Side-chain changes in a minibinder against a Methylococcaceae potassium channel family protein

The target is a potassium channel family protein from Methylococcaceae, possibly a single domain of it.

Target sequence: MAQYAVIGLGRFGTTLALQLVKMGHDVVGIDSDRRVIEMLSDSLTYTAIADVTDDHALRELNPIDYDAVIVAIGENMQASLICVVHLKNMGIENIWVKATTQAHHLILSRLGVSRIIHPEEEMGTRTAQALAYPMIREYMALGNRQYVVEVKVTAGLAGTALAELLECVKDDVFGILVKRREQLIPCPAAQFVIEANDTVVLAGNRTSLMKLAARFV

Starting binder sequence: GPRPYPRTKSGKPPVFSLRDDNGDIPRSADDLRDLVERKLRRRYADDPDVDISVDAERDDDGRFVLDIRVNGLRLRQVYNPDTGVEKIILLN

Every structure and binding outcome described here comes from prediction rather than measurement.

(1) The first mutant is Arg3→Lys + Val15→Lys, both in binder loops. Arg3 has no lasting contact with the target, while Val15 rests against target Glu38 and Ser41. The pair is predicted to reduce affinity, and the starting design remains the baseline. The mutant cannot be placed on the target with confidence. Losing the compact valine contact is a plausible cause, although the two changes are not separated.

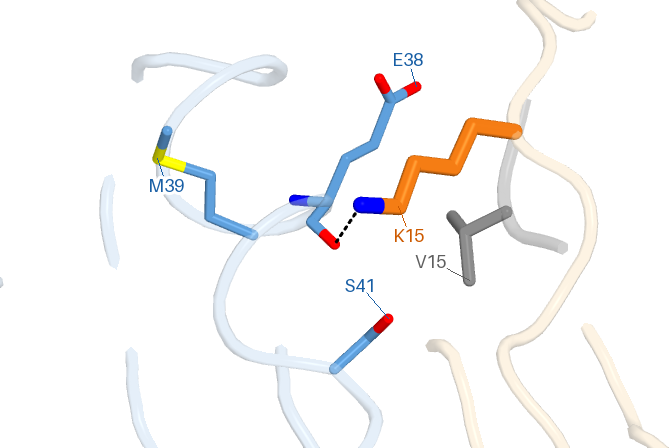
Val15→Lys is shown beside target Glu38, Met39 and Ser41, with the old side chain in gray, the new one in orange and target residues in blue. Here and below, any dashes link polar atoms that lie close in one sampled model; some don't hold up in repeat predictions, and the text doesn't count them.

(2) In Tyr5→Arg + Leu90→Gln, the original loop tyrosine touches target Asp42. Leu90, on the binder's fourth strand, lies against target Asp42 and Thr45 and shares a backbone hydrogen bond with the latter. Modelled binding moves upward, and both changes enter the baseline. Arg5 makes no persistent contact, and binder Pro13 leaves target Glu38. Gln90 keeps both interactions with Thr45 and adds a hydrogen bond to the backbone of target Ser41. An amide may suit this polar patch better than leucine does, but neither change can be credited alone.

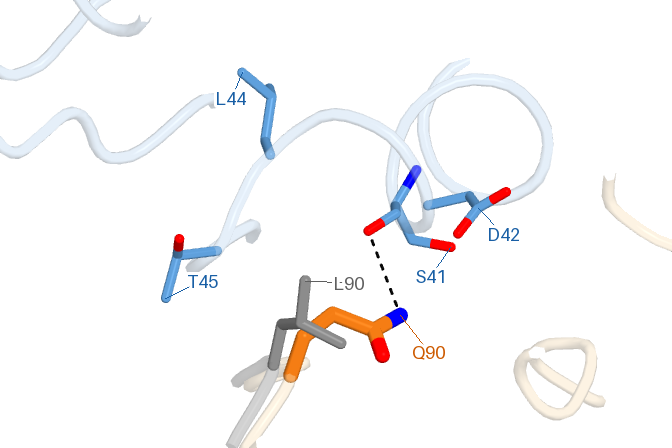
Leu90→Gln is shown with target Ser41, Asp42, Leu44 and Thr45.

(3) Asn80→His + Lys87→Arg alters two binder residues that meet target Glu60. Asn80, on the third strand, touches it and forms a hydrogen bond with it; Lys87, on the fourth, bonds to its backbone and leans on target Tyr46. Predicted binding is sharply down, and the baseline stands. No reliable bound arrangement emerges, perhaps because these hydrogen bonds need a geometry that one or both bulkier replacements cannot supply.

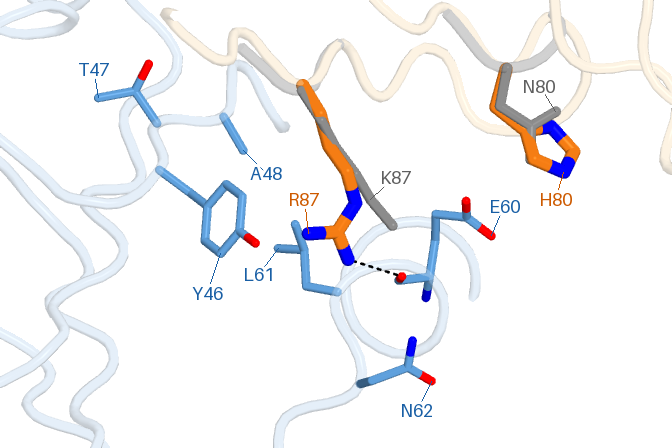
Asn80→His + Lys87→Arg is shown with target residues including Tyr46 and Glu60.

(4) Glu86→Lys reverses a charge on the fourth strand. The glutamate forms a salt bridge with target Arg34, and both touches and pairs backbones with target Ile49. The change is computed to be strongly affinity-reducing and is not kept. The mutant's placement is uncertain, but the likely explanation is that attraction to Arg34 gives way to repulsion.

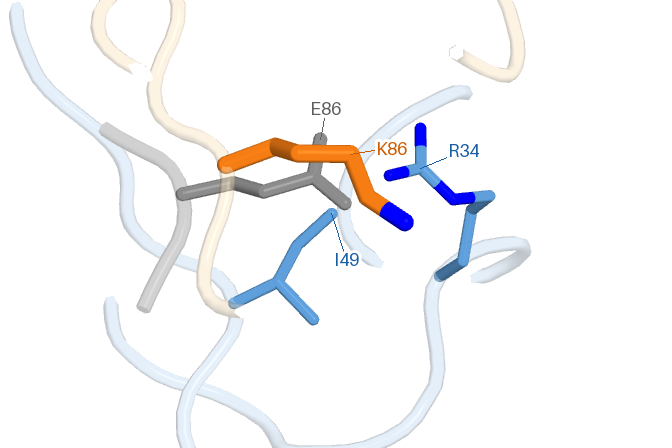
Glu86→Lys is superimposed on the baseline pose beside target Arg34 and Ile49.

(5) The next mutant is Arg63→Tyr + Ile88→Thr. Arg63, on the second strand, forms a salt bridge with target Glu60, while Ile88, on the fourth, pairs with the backbone of target Thr47 and sits against target Ile49. Modelled binding falls far below the baseline, which is retained. The prediction yields no dependable complex. Tyrosine lacks the positive charge and threonine offers less nonpolar surface, so either could be responsible.

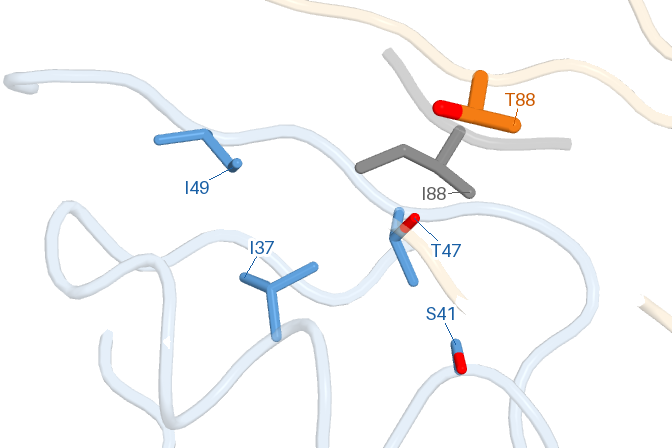
Ile88→Thr is shown with target Ile37, Ser41, Thr47 and Ile49.

(6) Lys9→Glu + Phe16→Val changes two loop residues. Lys9 has no stable partner on the target, and Phe16 makes a backbone hydrogen bond to target Arg34. Predicted binding is up, and this mutant becomes the baseline. Glu9 only grazes target Asp42, and Val16 only grazes Arg34. These contacts do not explain the gain, which belongs to the pair.

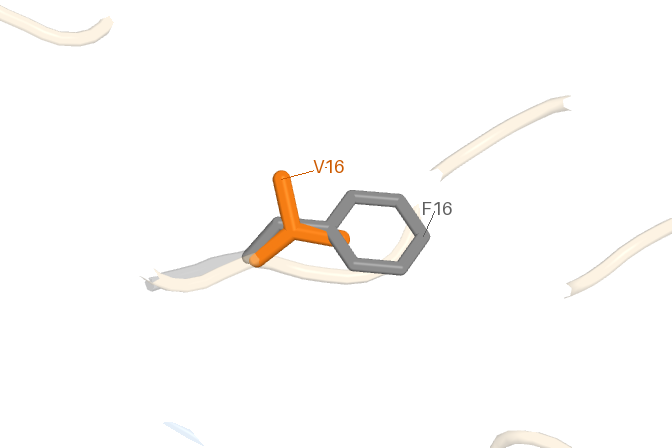
Phe16→Val is shown with no target residue near enough to draw.

(7) Val15→Ile enlarges a loop residue that lies against target Glu38. The change is predicted to weaken affinity, so valine stays. Ile15 still meets Glu38 and binder Lys12 now touches target Ser41, but binder Gln90 loses both its hydrogen bond and its packing with that serine. The extra bulk may shift the loop at the expense of this interaction.

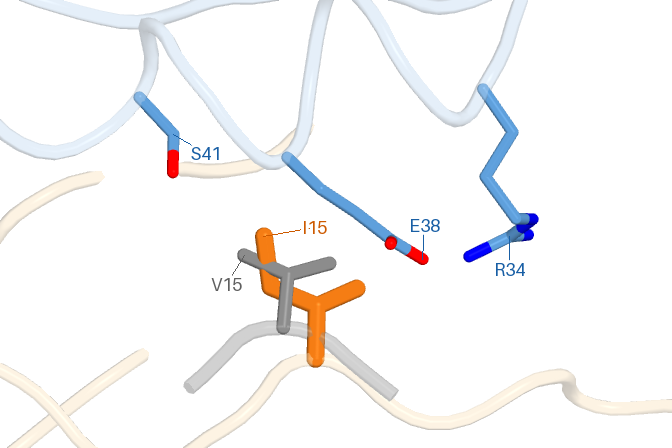
Val15→Ile is shown with target Arg34, Glu38 and Ser41.

(8) Arg63→Thr + Ile88→Thr replaces the arginine that bridges to target Glu60 and the isoleucine that meets target Thr47 and Ile49. Modelled binding moves steeply downward, and neither change is kept. Thr63 has no steady partner, and Thr88 retains the backbone bond to Thr47 without the packing against Ile49. Elsewhere, binder Thr83 gains contact with target Ala57, and binder Arg19 approaches the similarly charged target Arg34. Backbone pairing appears insufficient when the salt bridge and the nonpolar contact are lost together.

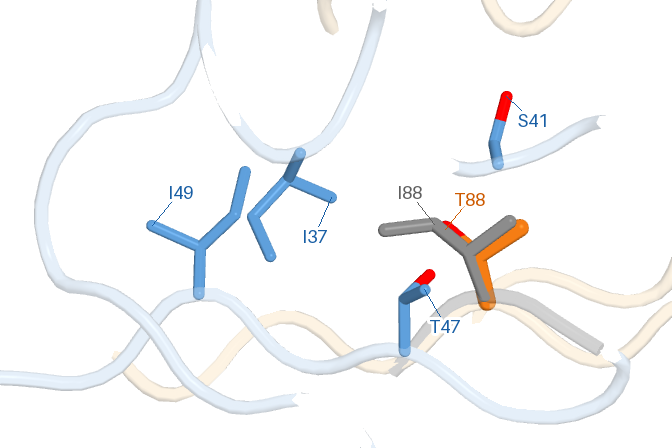
Ile88→Thr is shown among target Ile37, Ser41, Thr47 and Ile49.

(9) In Arg7→Tyr + Ile89→Val, the loop arginine has no sustained contact in the current baseline, while Ile89, on the fourth strand, rests on target Tyr46. Predicted binding is down, leaving the baseline unchanged. Tyr7 finds no stable partner, and Val89 still meets Tyr46. Binder Ile88 gains a backbone hydrogen bond to target Thr47, while binder Gln90 trades its interactions with target Ser41 for contact with Asp42. The loss at Ser41 may matter, as in mutant 7, as may valine's smaller surface.

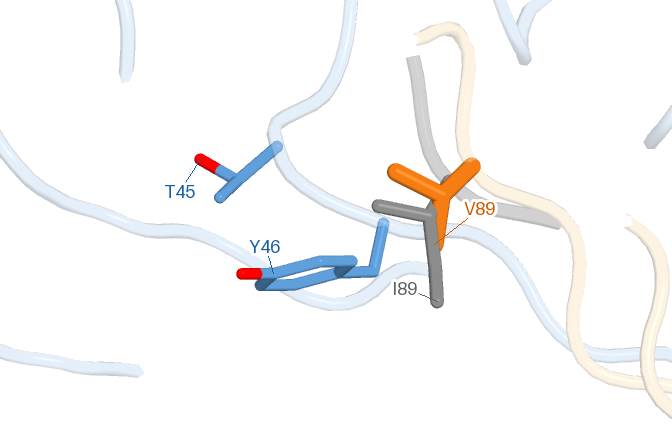
Ile89→Val is shown with target Thr45 and Tyr46.

(10) Gly84→Asp adds a side chain on the fourth strand, where glycine only brushes target Ile49. The change is computed to enhance affinity and joins the baseline. Asp84 likewise scarcely reaches Ile49, although binder Gln90 gains packing against target Thr45 relative to the preceding baseline. The local contacts offer no explanation; replacing a flexible glycine may help hold the strand in shape.

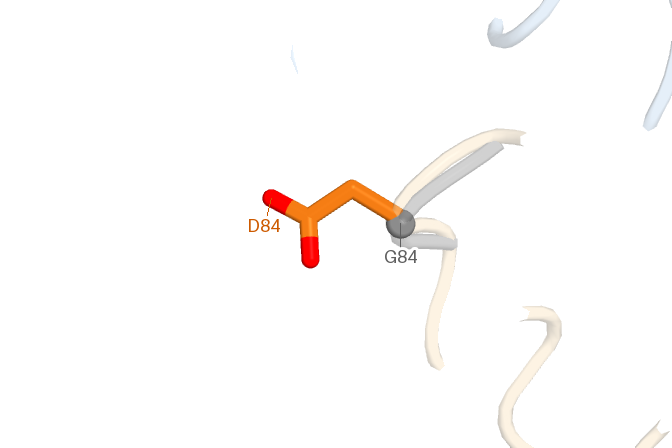
Gly84→Asp is shown with no target residue close enough to include.

(11) Lys12→Tyr replaces a loop lysine in marginal contact with target Asp42. Modelled binding moves neither clearly up nor down, and lysine is retained. Tyr12 makes no consistent contact, which suggests that the lysine's charge contributes little.

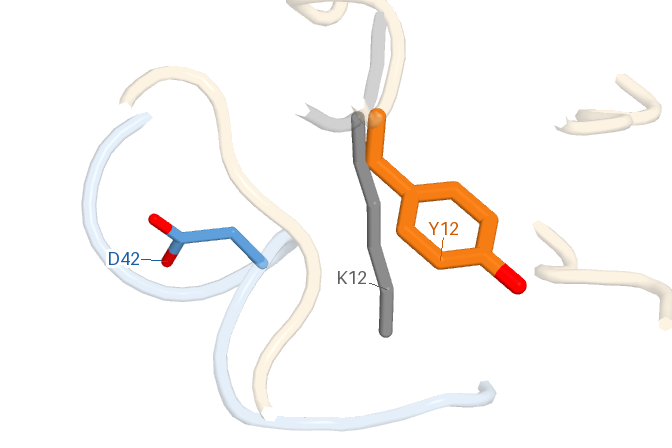
Lys12→Tyr is shown beside target Asp42.

(12) Arg63→Lys + Ile88→Leu alters the binder's salt bridge to target Glu60 and its contact with target Thr47 and Ile49. Predicted binding is far down, and the baseline holds. The mutant has no trustworthy bound position. Since charge and nonpolar character are both preserved, arginine's reach, isoleucine's branching or both probably matter.

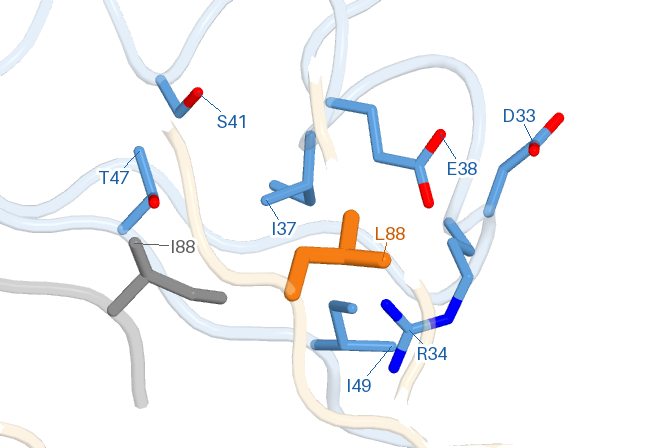
Ile88→Leu is superimposed on the baseline pose among target residues including Ile37, Ser41, Thr47 and Ile49.

(13) Lys12→Val puts a short, branched residue where lysine skims target Asp42. The change is predicted to be roughly affinity-neutral and is not carried forward. Val12 settles against Asp42, and binder Gln90 gains a hydrogen bond to that residue's backbone. These additions apparently bring little net benefit.

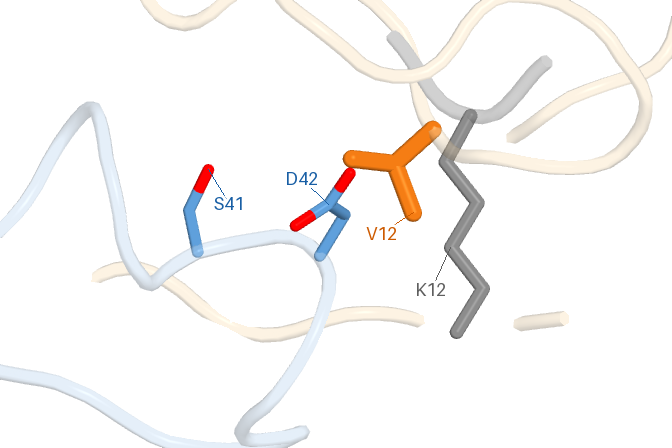
Lys12→Val is shown with target Ser41 and Asp42.

(14) Lys12→Gly removes the side chain from this same loop position at the fringe of target Asp42. Modelled binding stays about level, and the baseline is unchanged. Gly12 remains in faint contact with Asp42. Together with the tyrosine and valine results, this implies that the side chain here matters little.

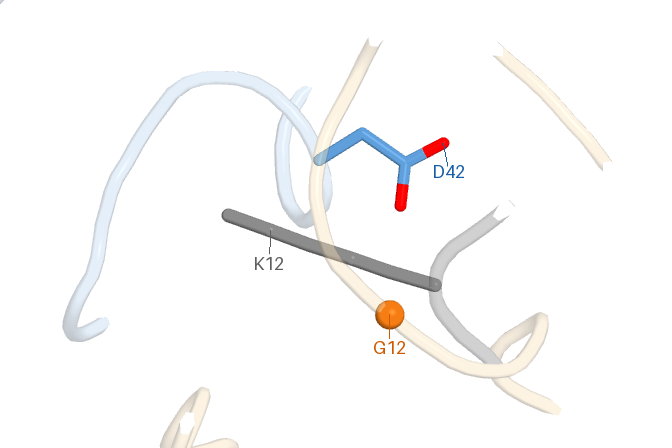
Lys12→Gly is shown beside target Asp42.

(15) In Ser10→Asn + Ile88→Met, the original loop serine holds target Asp42 through backbone and side-chain hydrogen bonds, while Ile88 pairs with target Thr47 and touches Ile49. Predicted binding is down by a large margin, and neither change is kept. The complex cannot be modelled confidently. Asparagine may disturb the bonds to Asp42, or flexible methionine may fit less well than isoleucine.

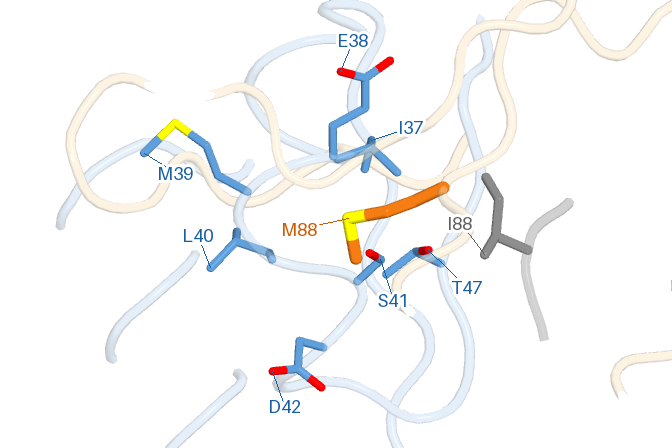
Ile88→Met is superimposed on the baseline pose near target residues including Ile37, Ser41 and Thr47.

The best design overall is mutant 10, which carries Tyr5→Arg + Lys9→Glu + Phe16→Val + Gly84→Asp + Leu90→Gln. It is predicted to bind far better than the starting design, and its interface is modelled with confidence.

Final binder sequence: GPRPRPRTESGKPPVVSLRDDNGDIPRSADDLRDLVERKLRRRYADDPDVDISVDAERDDDGRFVLDIRVNGLRLRQVYNPDTDVEKIIQLN

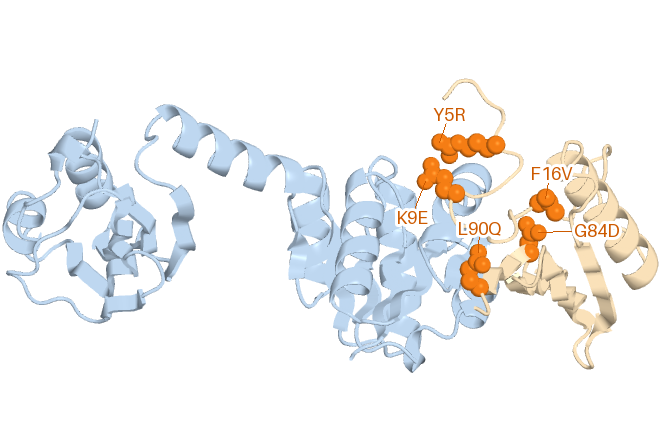
The whole final complex is shown with the target in pale blue, the binder in pale orange and the side chains that differ from the start as orange spheres.

The predictions favor a binder whose fourth strand pairs with the target's backbone at Thr45, Thr47 and Ile49. Along that strand they favor an acidic Glu86 facing target Arg34, Ile88 against target Ile49, and a polar Gln90 that reaches the backbone of target Ser41. Binder Val85 supplies nonpolar contact with target Ala50 and Ala57, and binder Ile89 with target Tyr46. Around target Glu60, the preferred binder residues are Arg63 for the salt bridge and Asn80 and Lys87 for hydrogen bonds. In the binder loop, a small hydrogen-bonding Ser10 meets target Asp42 and a compact Val15 meets target Glu38. Aspartate is favored over glycine at binder position 84, as is Glu9 together with Val16, without a clear basis in direct contacts. Position 12 tolerates every replacement tried.

The predictions disfavor a positive charge at binder position 86 and a larger residue at 15. They also disfavor every mutant that replaces Ser10, Arg63, Asn80, Lys87, Ile88 or Ile89, even conservatively, although these residues change only in paired mutants and their individual importance remains an inference.